# A nanobody against an Imm8 family immunity protein

How can a binder satisfy a surface that mixes aromatic rings, charges of both signs and exposed backbone? Covering nonpolar groups is generally favorable, but each polar group taken out of water needs a new partner. This site, spread over strands, loops and helices, poses both demands. It belongs to an Imm8 family immunity protein from the Sinorhizobium/Ensifer group, and the sequence shown may be one domain of that protein.

Target: MKASYHGYRILDHDKQGAGWQPDDPEDFEFSIDFYAGSGCGADAFAAEVCSPRRFLKKHATSLCSPQGVLIMPSFDLVALNNFLRELCEGTEAQTWDALALKLNATGRWEFAHRT

Starting nanobody: QVQLVESGGGLVQAGGSLRLSCAASGFTDGYTITHWYRQAPGKEREWVAAIDNRGGSTHYADSVKGRFTISRDNAKNTVYLQMNSLKPEDTAVYYCNVLVFDPEGLGIDYWGQGTQVTVSA

This is the structural model for those sequences.
């Protein structure tokens, strides 16, 4: 089966509304859920979206193993949406749980704790 | 503009049943996910159940699995929450939330005003 992609939601309360943009398109971060399912529903997958400069500011002083981080060179929600669609629709597995675990590498699956 | 109206709340004894409705208007053609949330006095809002607008899978919080059923009537743009075997701990204000995705994939939340459910011992 293949994942279907249904969209994403910006979780940061002050960044939700049509037309929101960061002050600096090369220095930003925000949290999302993206929604994917097996054609009949959608599960949420949590990710952080960062510019490279913001990511380096956060992690410059210690060894880190970031998970669920999307690096976007310049703020572009069209590019974000296209990336998420291609990620989800390019993922295959025999069961939904196996498919969701593959997506979990990019966005933390809301039900990953059940496996 | 999307507007949501919850109804069907009330007072019921433990073991009883209620059916909540969330009627939507101002709808777009886009993909949507409808959630039910609840909030008891002094507690944080908690998620209860979810259903999409394309006849998709239903999802439930563990605390309500087997007792609550979420369903959708697309002709009426209405989502229902059938609540059976009600317990006093189900007492809360129940909120309908609709996540509407625009053509560029961005989701926007809409919230109803809430409907009170009170379950007496």

All structures and binding outcomes here are computed predictions, with nothing measured. Residues are numbered sequentially along each chain, not by an antibody scheme. Mutations are always in the binder, and each variant is built on and compared with the baseline, the best design so far.

## CDR loops against the target's strands

Does the Y31H plus L99I variant weaken or strengthen the binder's association with the target?

Result: It is predicted to weaken it. In CDR1, His31 lies against target His6 as Tyr31 does, and adds a hydrogen bond to it. In CDR3, Ile99 keeps the packing of Leu99 against target Arg9 and Tyr35, while binder Ser57 gains contact with target Cys40. These contacts do not explain the decline, and neither mutation is carried forward.

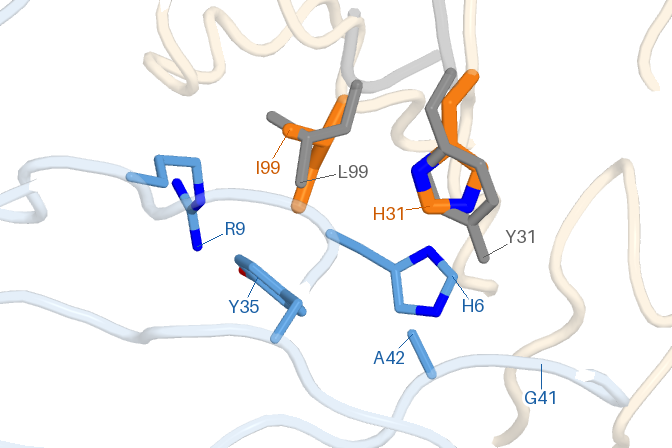
Y31H and L99I near target His6, Arg9 and Tyr35, with old side chains in gray, new ones in orange and target residues in blue. Dashes in these pictures mark polar contacts in a single prediction; the description keeps to bonds found in a majority of the models.

Is it true that L106F would leave binding unaffected?

Result: Yes, essentially, according to the prediction. At this CDR3 position, leucine and phenylalanine both rest on target Tyr8 and Ile10, so either nonpolar shape seems to fit. Binder Tyr31 and Asp52 gain hydrogen bonds to the backbone of target Ala42 and Gly41, respectively, without evident benefit. The baseline stands.

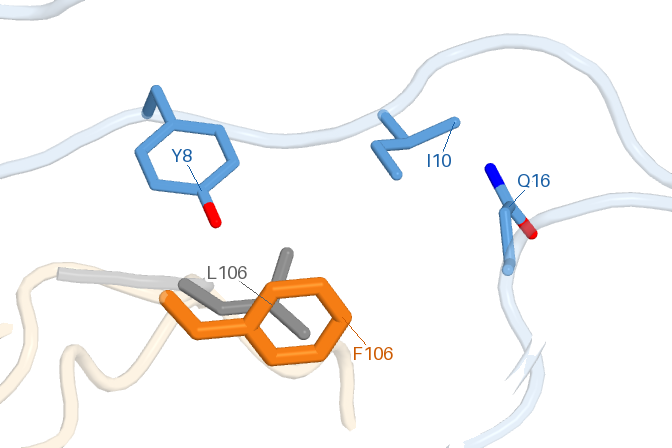
L106F beside target Tyr8, Ile10 and Gln16.

Is I33L with L99R likely to strengthen binding?

Result: No, it is predicted to weaken it greatly, and the model cannot place the binder reliably. In the baseline, Ile33 of CDR1 and Leu99 both touch target Tyr35, and Leu99 also meets target Arg9. Arginine at 99 would bring like charges together, while leucine at 33 moves the side chain's branch point. Either could be responsible, and both are dropped.

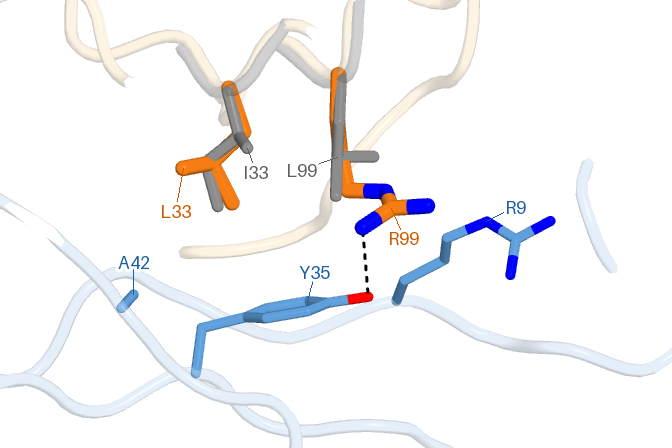
L99R and I33L near target Arg9, Tyr35 and Ala42.

Does the S57T plus L106F variant weaken or strengthen the association?

Result: It does neither in the model. Ser57 in CDR2 makes a backbone-to-backbone hydrogen bond with target Cys40. Thr57 also bonds to that backbone and adds packing against target Gly41, while Phe106 again covers target Tyr8 and Ile10. These conservative swaps largely preserve the contacts, and the baseline is unchanged.

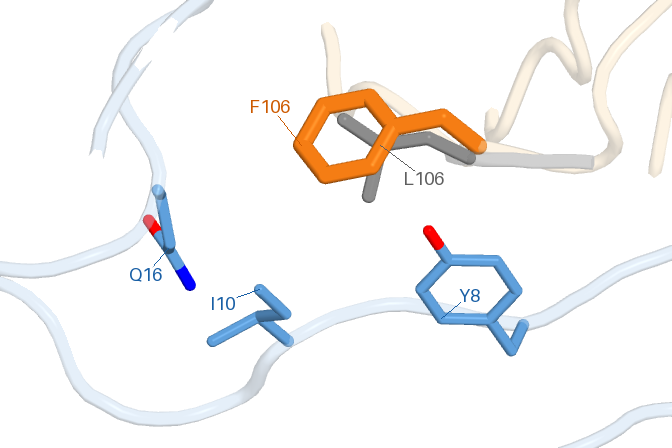
L106F beside target Tyr8, Ile10 and Gln16.

Is it true that Y31F with I108P would leave binding unaffected?

Result: No, predicted binding drops steeply, with no dependable bound structure. Y31F removes the hydroxyl from the ring lying on target His6. Ile108 in CDR3 has no lasting target contact, but it follows binder Gly107, which pairs with the backbone of target Tyr8. Proline restricts the chain and lacks an amide hydrogen, so it may distort this stretch, although the pair does not isolate that effect. Neither is kept.

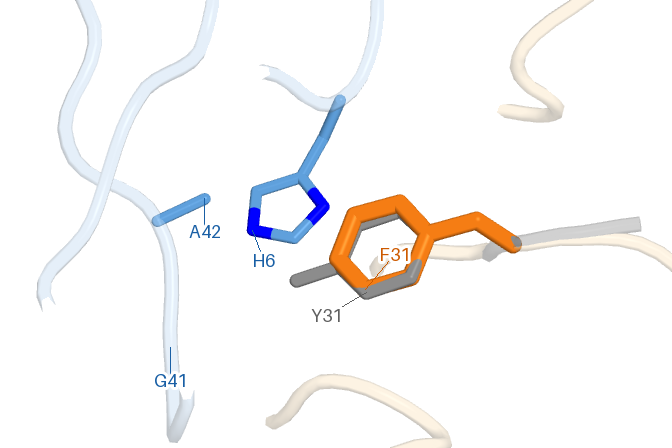
Y31F near target His6, Gly41 and Ala42, with the variant laid onto the baseline's pose.

Is F101S likely to strengthen binding?

Result: No, the model predicts a large loss and finds no convincing arrangement of the complex. Phe101 in CDR3 spreads across target His6, Gly7, Tyr8 and Tyr35. Small, polar serine cannot cover that largely aromatic patch, which suggests that the ring is an anchor. Phe101 stays.

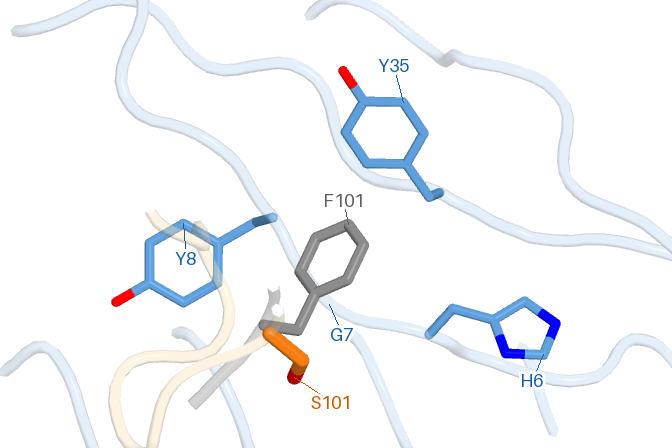
F101S near target His6, Gly7, Tyr8 and Tyr35, overlaid on the baseline's pose.

## The target's loops and neighboring strands

Does the H59K variant weaken or strengthen the association?

Result: It is predicted to strengthen it. His59 in CDR2 hydrogen-bonds to target Asp43. Lys59 forms salt bridges with target Asp43 and Glu110, bonds to the backbone of Ala42 and lies against Phe111. Binder Asp52 also gains a bond to the backbone of target Gly41. A long, positively charged side chain appears well matched to this acidic spot, and H59K enters the baseline.

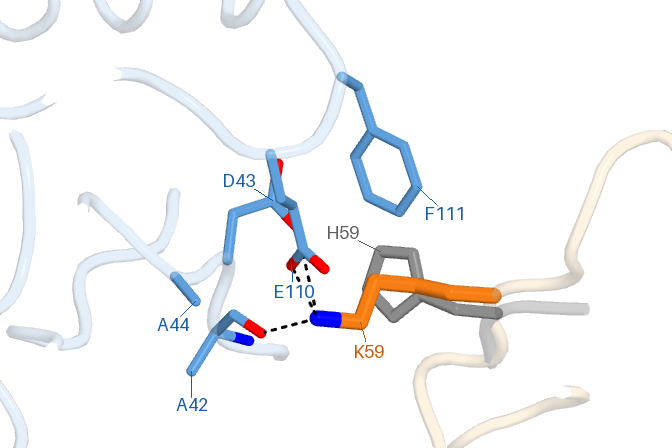
H59K among target Ala42, Asp43, Ala44, Glu110 and Phe111.

Is it true that I33T would leave binding unaffected?

Result: No, binding is expected to fall sharply. Ile33 touches target Tyr35, whereas the shorter, more polar threonine holds no consistent contact. In the framework, Trp47 loses its packing on target Phe111 and Tyr60 loses its backbone hydrogen bond to target Arg114. Ile33 may therefore help seat the whole binder, and it is retained.

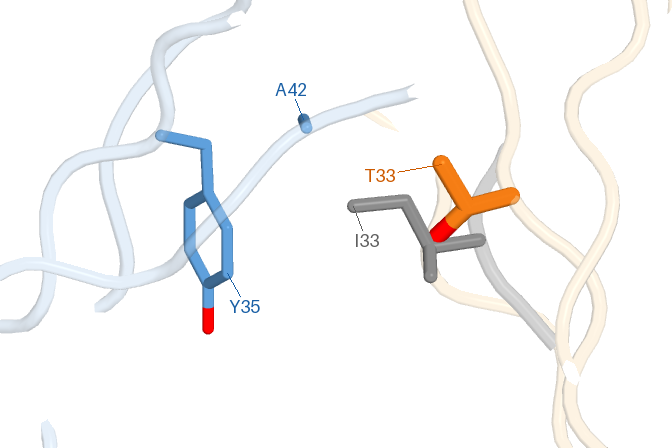
I33T near target Tyr35 and Ala42.

Is G105K likely to strengthen binding?

Result: No, predicted binding is much weaker, and the binder's position becomes uncertain. Gly105 in CDR3 makes a backbone-to-backbone hydrogen bond with target Tyr8. Glycine permits close approach and unusual backbone angles, and lysine plausibly interferes with one or both. The baseline keeps Gly105.

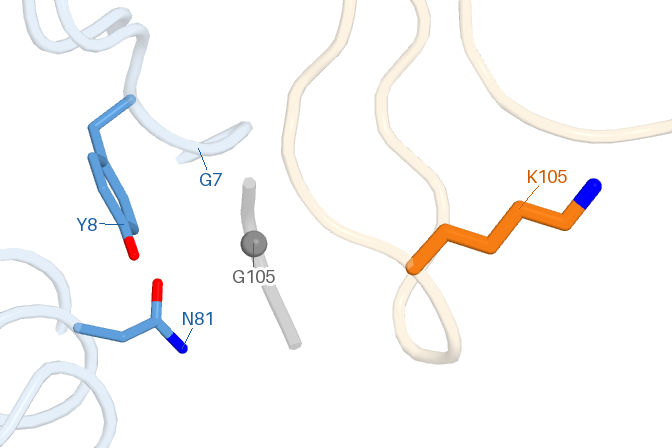
G105K near target Gly7, Tyr8 and Asn81, overlaid on the baseline's pose.

## CDR3 and the flanking CDR contacts

Does the D102L plus L106F variant weaken or strengthen the association?

Result: It strengthens it in the model. Phe106 keeps the contacts of leucine with target Tyr8 and Ile10 and extends to Ala18. Position 102, also in CDR3, has no persistent target contact as either aspartate or leucine. L106F alone was neutral on the starting design, so removing the charge at 102, or the changed background, may matter. The credit cannot be divided, and both mutations join the baseline.

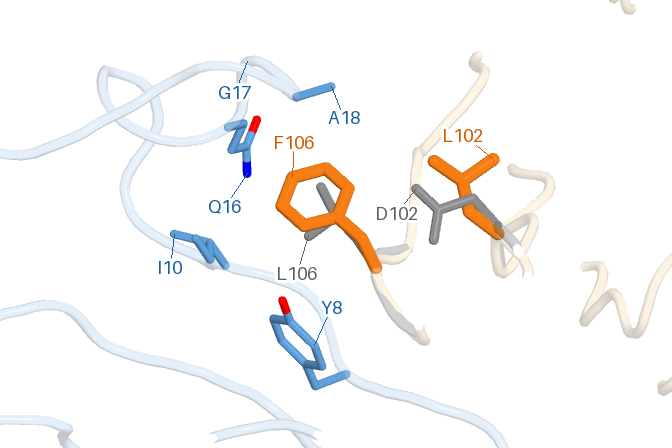
L106F and D102L, with target Tyr8, Ile10, Gln16, Gly17 and Ala18.

Is it true that I33V with F106H would leave binding unaffected?

Result: No, a large drop is predicted. Val33 loses the contact that isoleucine makes with target Tyr35. His106 still touches target Tyr8 but gives up Ile10 and Ala18, as might be expected of a more polar ring on a nonpolar patch. Valine echoes threonine at 33, hinting that length matters there as well as polarity. Both changes are discarded.

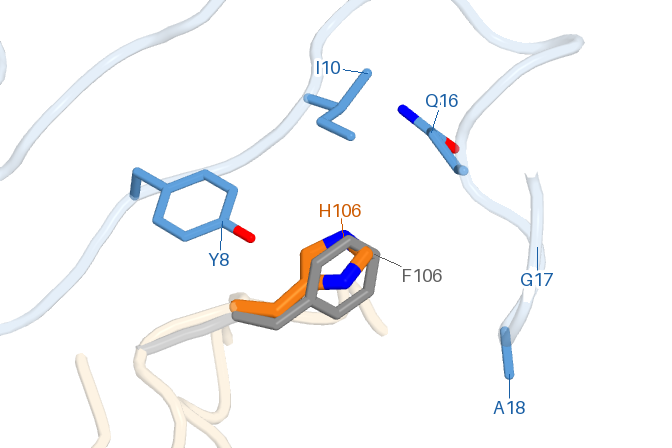
F106H near target Tyr8, Ile10, Gly17 and Ala18.

Is Y31R with F101V likely to strengthen binding?

Result: No, it is expected to weaken it severely, and no trustworthy pose emerges. The pair removes the Tyr31 ring from target His6 and Ala42, and the Phe101 ring from target His6, Gly7, Tyr8 and Tyr35. Valine is nonpolar but probably too small to replace Phe101, though arginine at 31 may also contribute. The baseline keeps both rings.

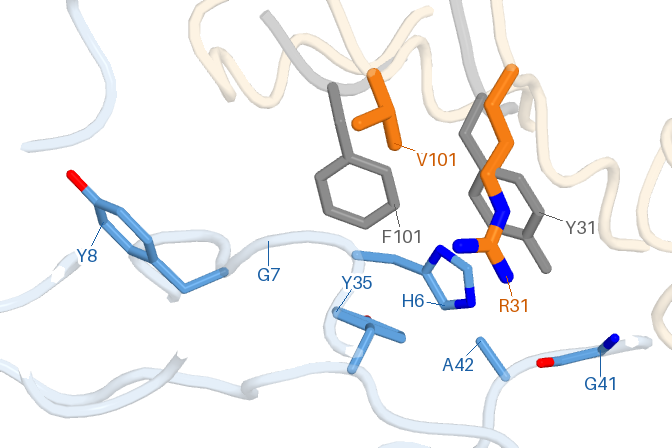
F101V and Y31R near target His6, Tyr8, Tyr35 and Ala42, overlaid on the baseline's pose.

## Around target Cys40, Tyr8 and Arg9

Does the S57T variant weaken or strengthen the association?

Result: It does neither, by prediction. Ser57 now touches target Cys40 and hydrogen-bonds to its backbone, and Thr57 trades these contacts for packing against target Gly41. As before, either small hydroxyl-bearing residue seems acceptable. Ser57 remains.

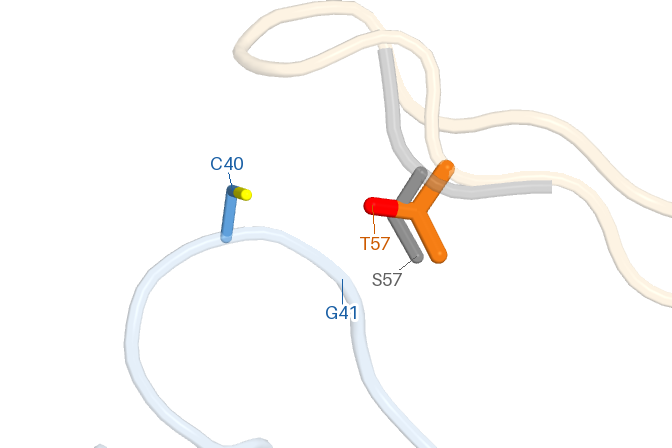
S57T beside target Cys40 and Gly41.

Is it true that D52T with L99I would leave binding unaffected?

Result: No, predicted binding rises. In CDR2, Asp52 bonds to the backbone of target Gly41, whereas Thr52 bonds to that of Cys40. Ile99 still lies against target Arg9 and Tyr35. Elsewhere, binder Tyr31 gains a hydrogen bond to the Cys40 backbone, Ile33 reaches target Ala42, and framework Tyr37 bonds to target Arg9. The interface may be settling more closely, but neither mutation is tested alone. Both enter the baseline, although L99I was earlier part of a pair predicted to weaken binding.

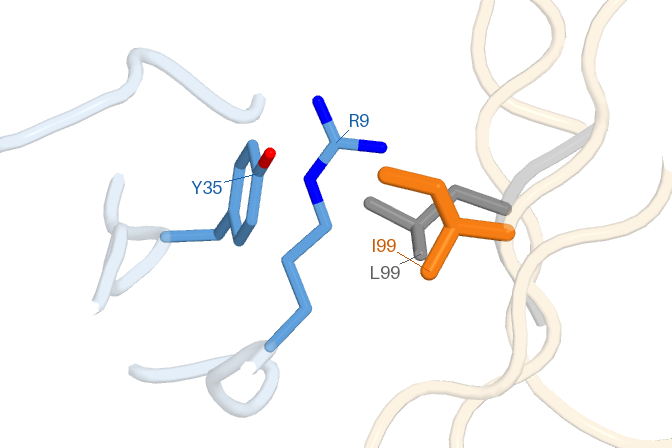
L99I beside target Arg9 and Tyr35.

Is F106T with G107Q likely to strengthen binding?

Result: No, the prediction is a heavy loss, without a credible bound pose. Phe106 now spans target Tyr8, Ile10, Gly17, Ala18 and Leu77, far more surface than threonine could cover. Gly107 pairs with the backbone of target Tyr8, where a glutamine side chain might cause crowding. The effects cannot be separated, and neither mutation is adopted.

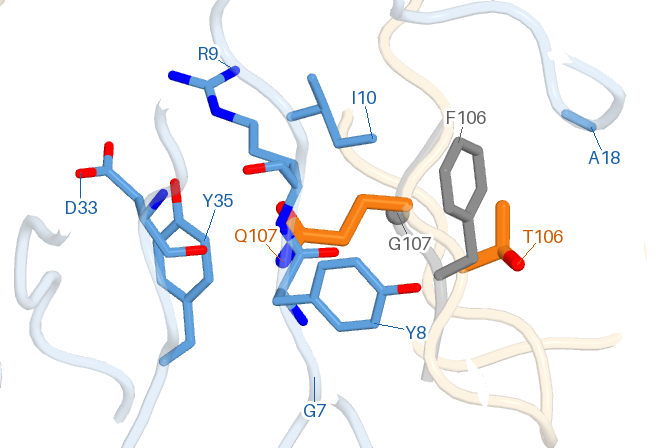
F106T and G107Q near target Tyr8, Arg9, Ile10 and Ala18, overlaid on the baseline's pose.

Does the K59H plus F106L variant weaken or strengthen the association?

Result: It weakens the predicted association. Both mutations restore starting residues. His59 bonds to target Asp43 and still touches Phe111, but lacks the salt bridge that lysine makes to Glu110 and its bond to the Ala42 backbone. Leu106 covers only target Tyr8 and Ile10, and binder Tyr37 loses its bond to target Arg9. Charge and reach plausibly both count, so Lys59 and Phe106 stay.

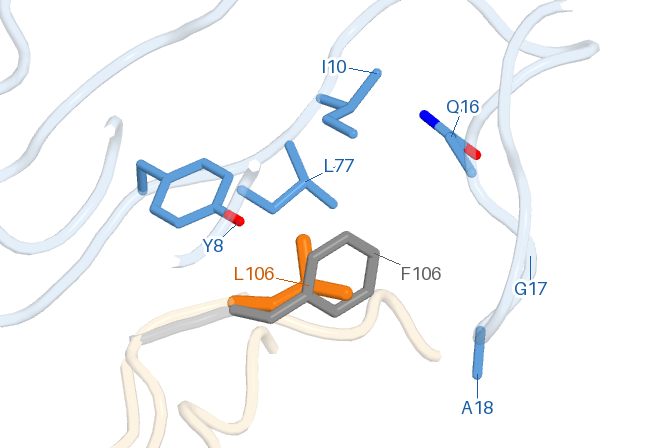
F106L near target Tyr8, Ile10, Gly17, Ala18 and Leu77.

Is it true that Y31F would leave binding unaffected?

Result: Yes, the computed binding is essentially unchanged. Phe31 keeps the packing against target His6 and Ala42 but loses the contact and hydrogen bond with Cys40, and binder Phe106 no longer touches target Leu77. The hydroxyl thus seems dispensable. This points toward proline as the problem in the earlier Y31F plus I108P variant, though the baseline then was different. Tyr31 is kept.

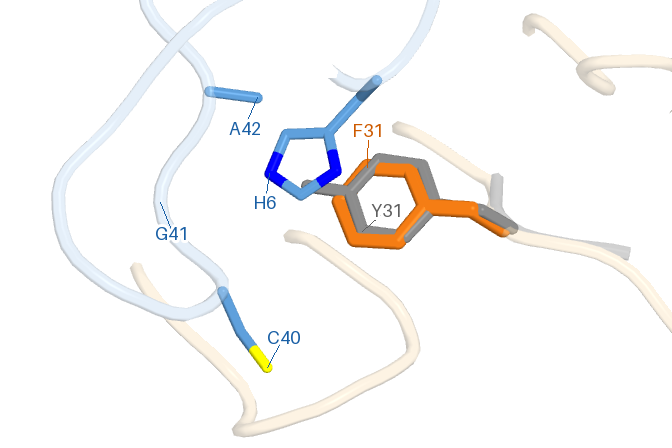
Y31F near target His6, Cys40, Gly41 and Ala42.

Is D109N likely to strengthen binding?

Result: No, predicted binding falls greatly, and the model cannot settle on a complex. Asp109 in CDR3 lies against target Arg9 and forms a salt bridge with it. Asparagine has nearly the same size but no charge, which suggests that the charge pairing is crucial. Asp109 stays.

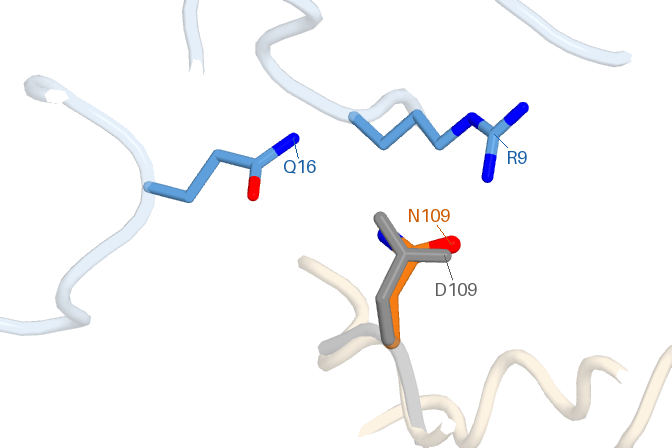
D109N near target Arg9 and Gln16, overlaid on the baseline's pose.

## What this target wants from a binder

The best design overall carries D52T, H59K, L99I, D102L and L106F. It is predicted to bind far better than the starting nanobody, and its interface is modelled with confidence.

Final nanobody: QVQLVESGGGLVQAGGSLRLSCAASGFTDGYTITHWYRQAPGKEREWVAAITNRGGSTKYADSVKGRFTISRDNAKNTVYLQMNSLKPEDTAVYYCNVIVFLPEGFGIDYWGQGTQVTVSA

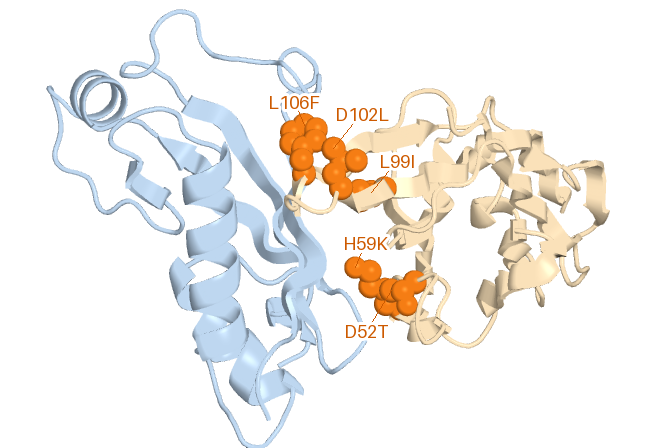
The final complex, with the target in pale blue, the binder in pale orange and side chains that differ from the start as orange spheres.

The predictions favor a CDR3 that lies closely along the target's strand. Binder Gly105 and Gly107 pair with the backbone of target Tyr8, while Phe101 covers the patch formed by target His6, Tyr8 and Tyr35. Position 106 suits a large nonpolar residue, with phenylalanine reaching furthest. Binder Ile33 and an aliphatic residue at 99 meet target Tyr35, and either tyrosine or phenylalanine serves at 31.

The predictions also favor complementary charges: binder Asp109 against target Arg9, and binder Lys59 near target Asp43 and Glu110. Framework Asp62 pairs with target Arg114, though no variant tests it. Position 57 accepts serine or threonine, while Thr52, Ile99 and Leu102 are supported only in combination with other mutations.

The clearest things to avoid, according to the predictions, are a small polar residue at 101 or 33, a bulky one at 105 and loss of the charge at 109. Arginine at 99, polar residues at 106, glutamine at 107 and proline at 108 also look unfavorable, but that evidence comes only from paired mutations.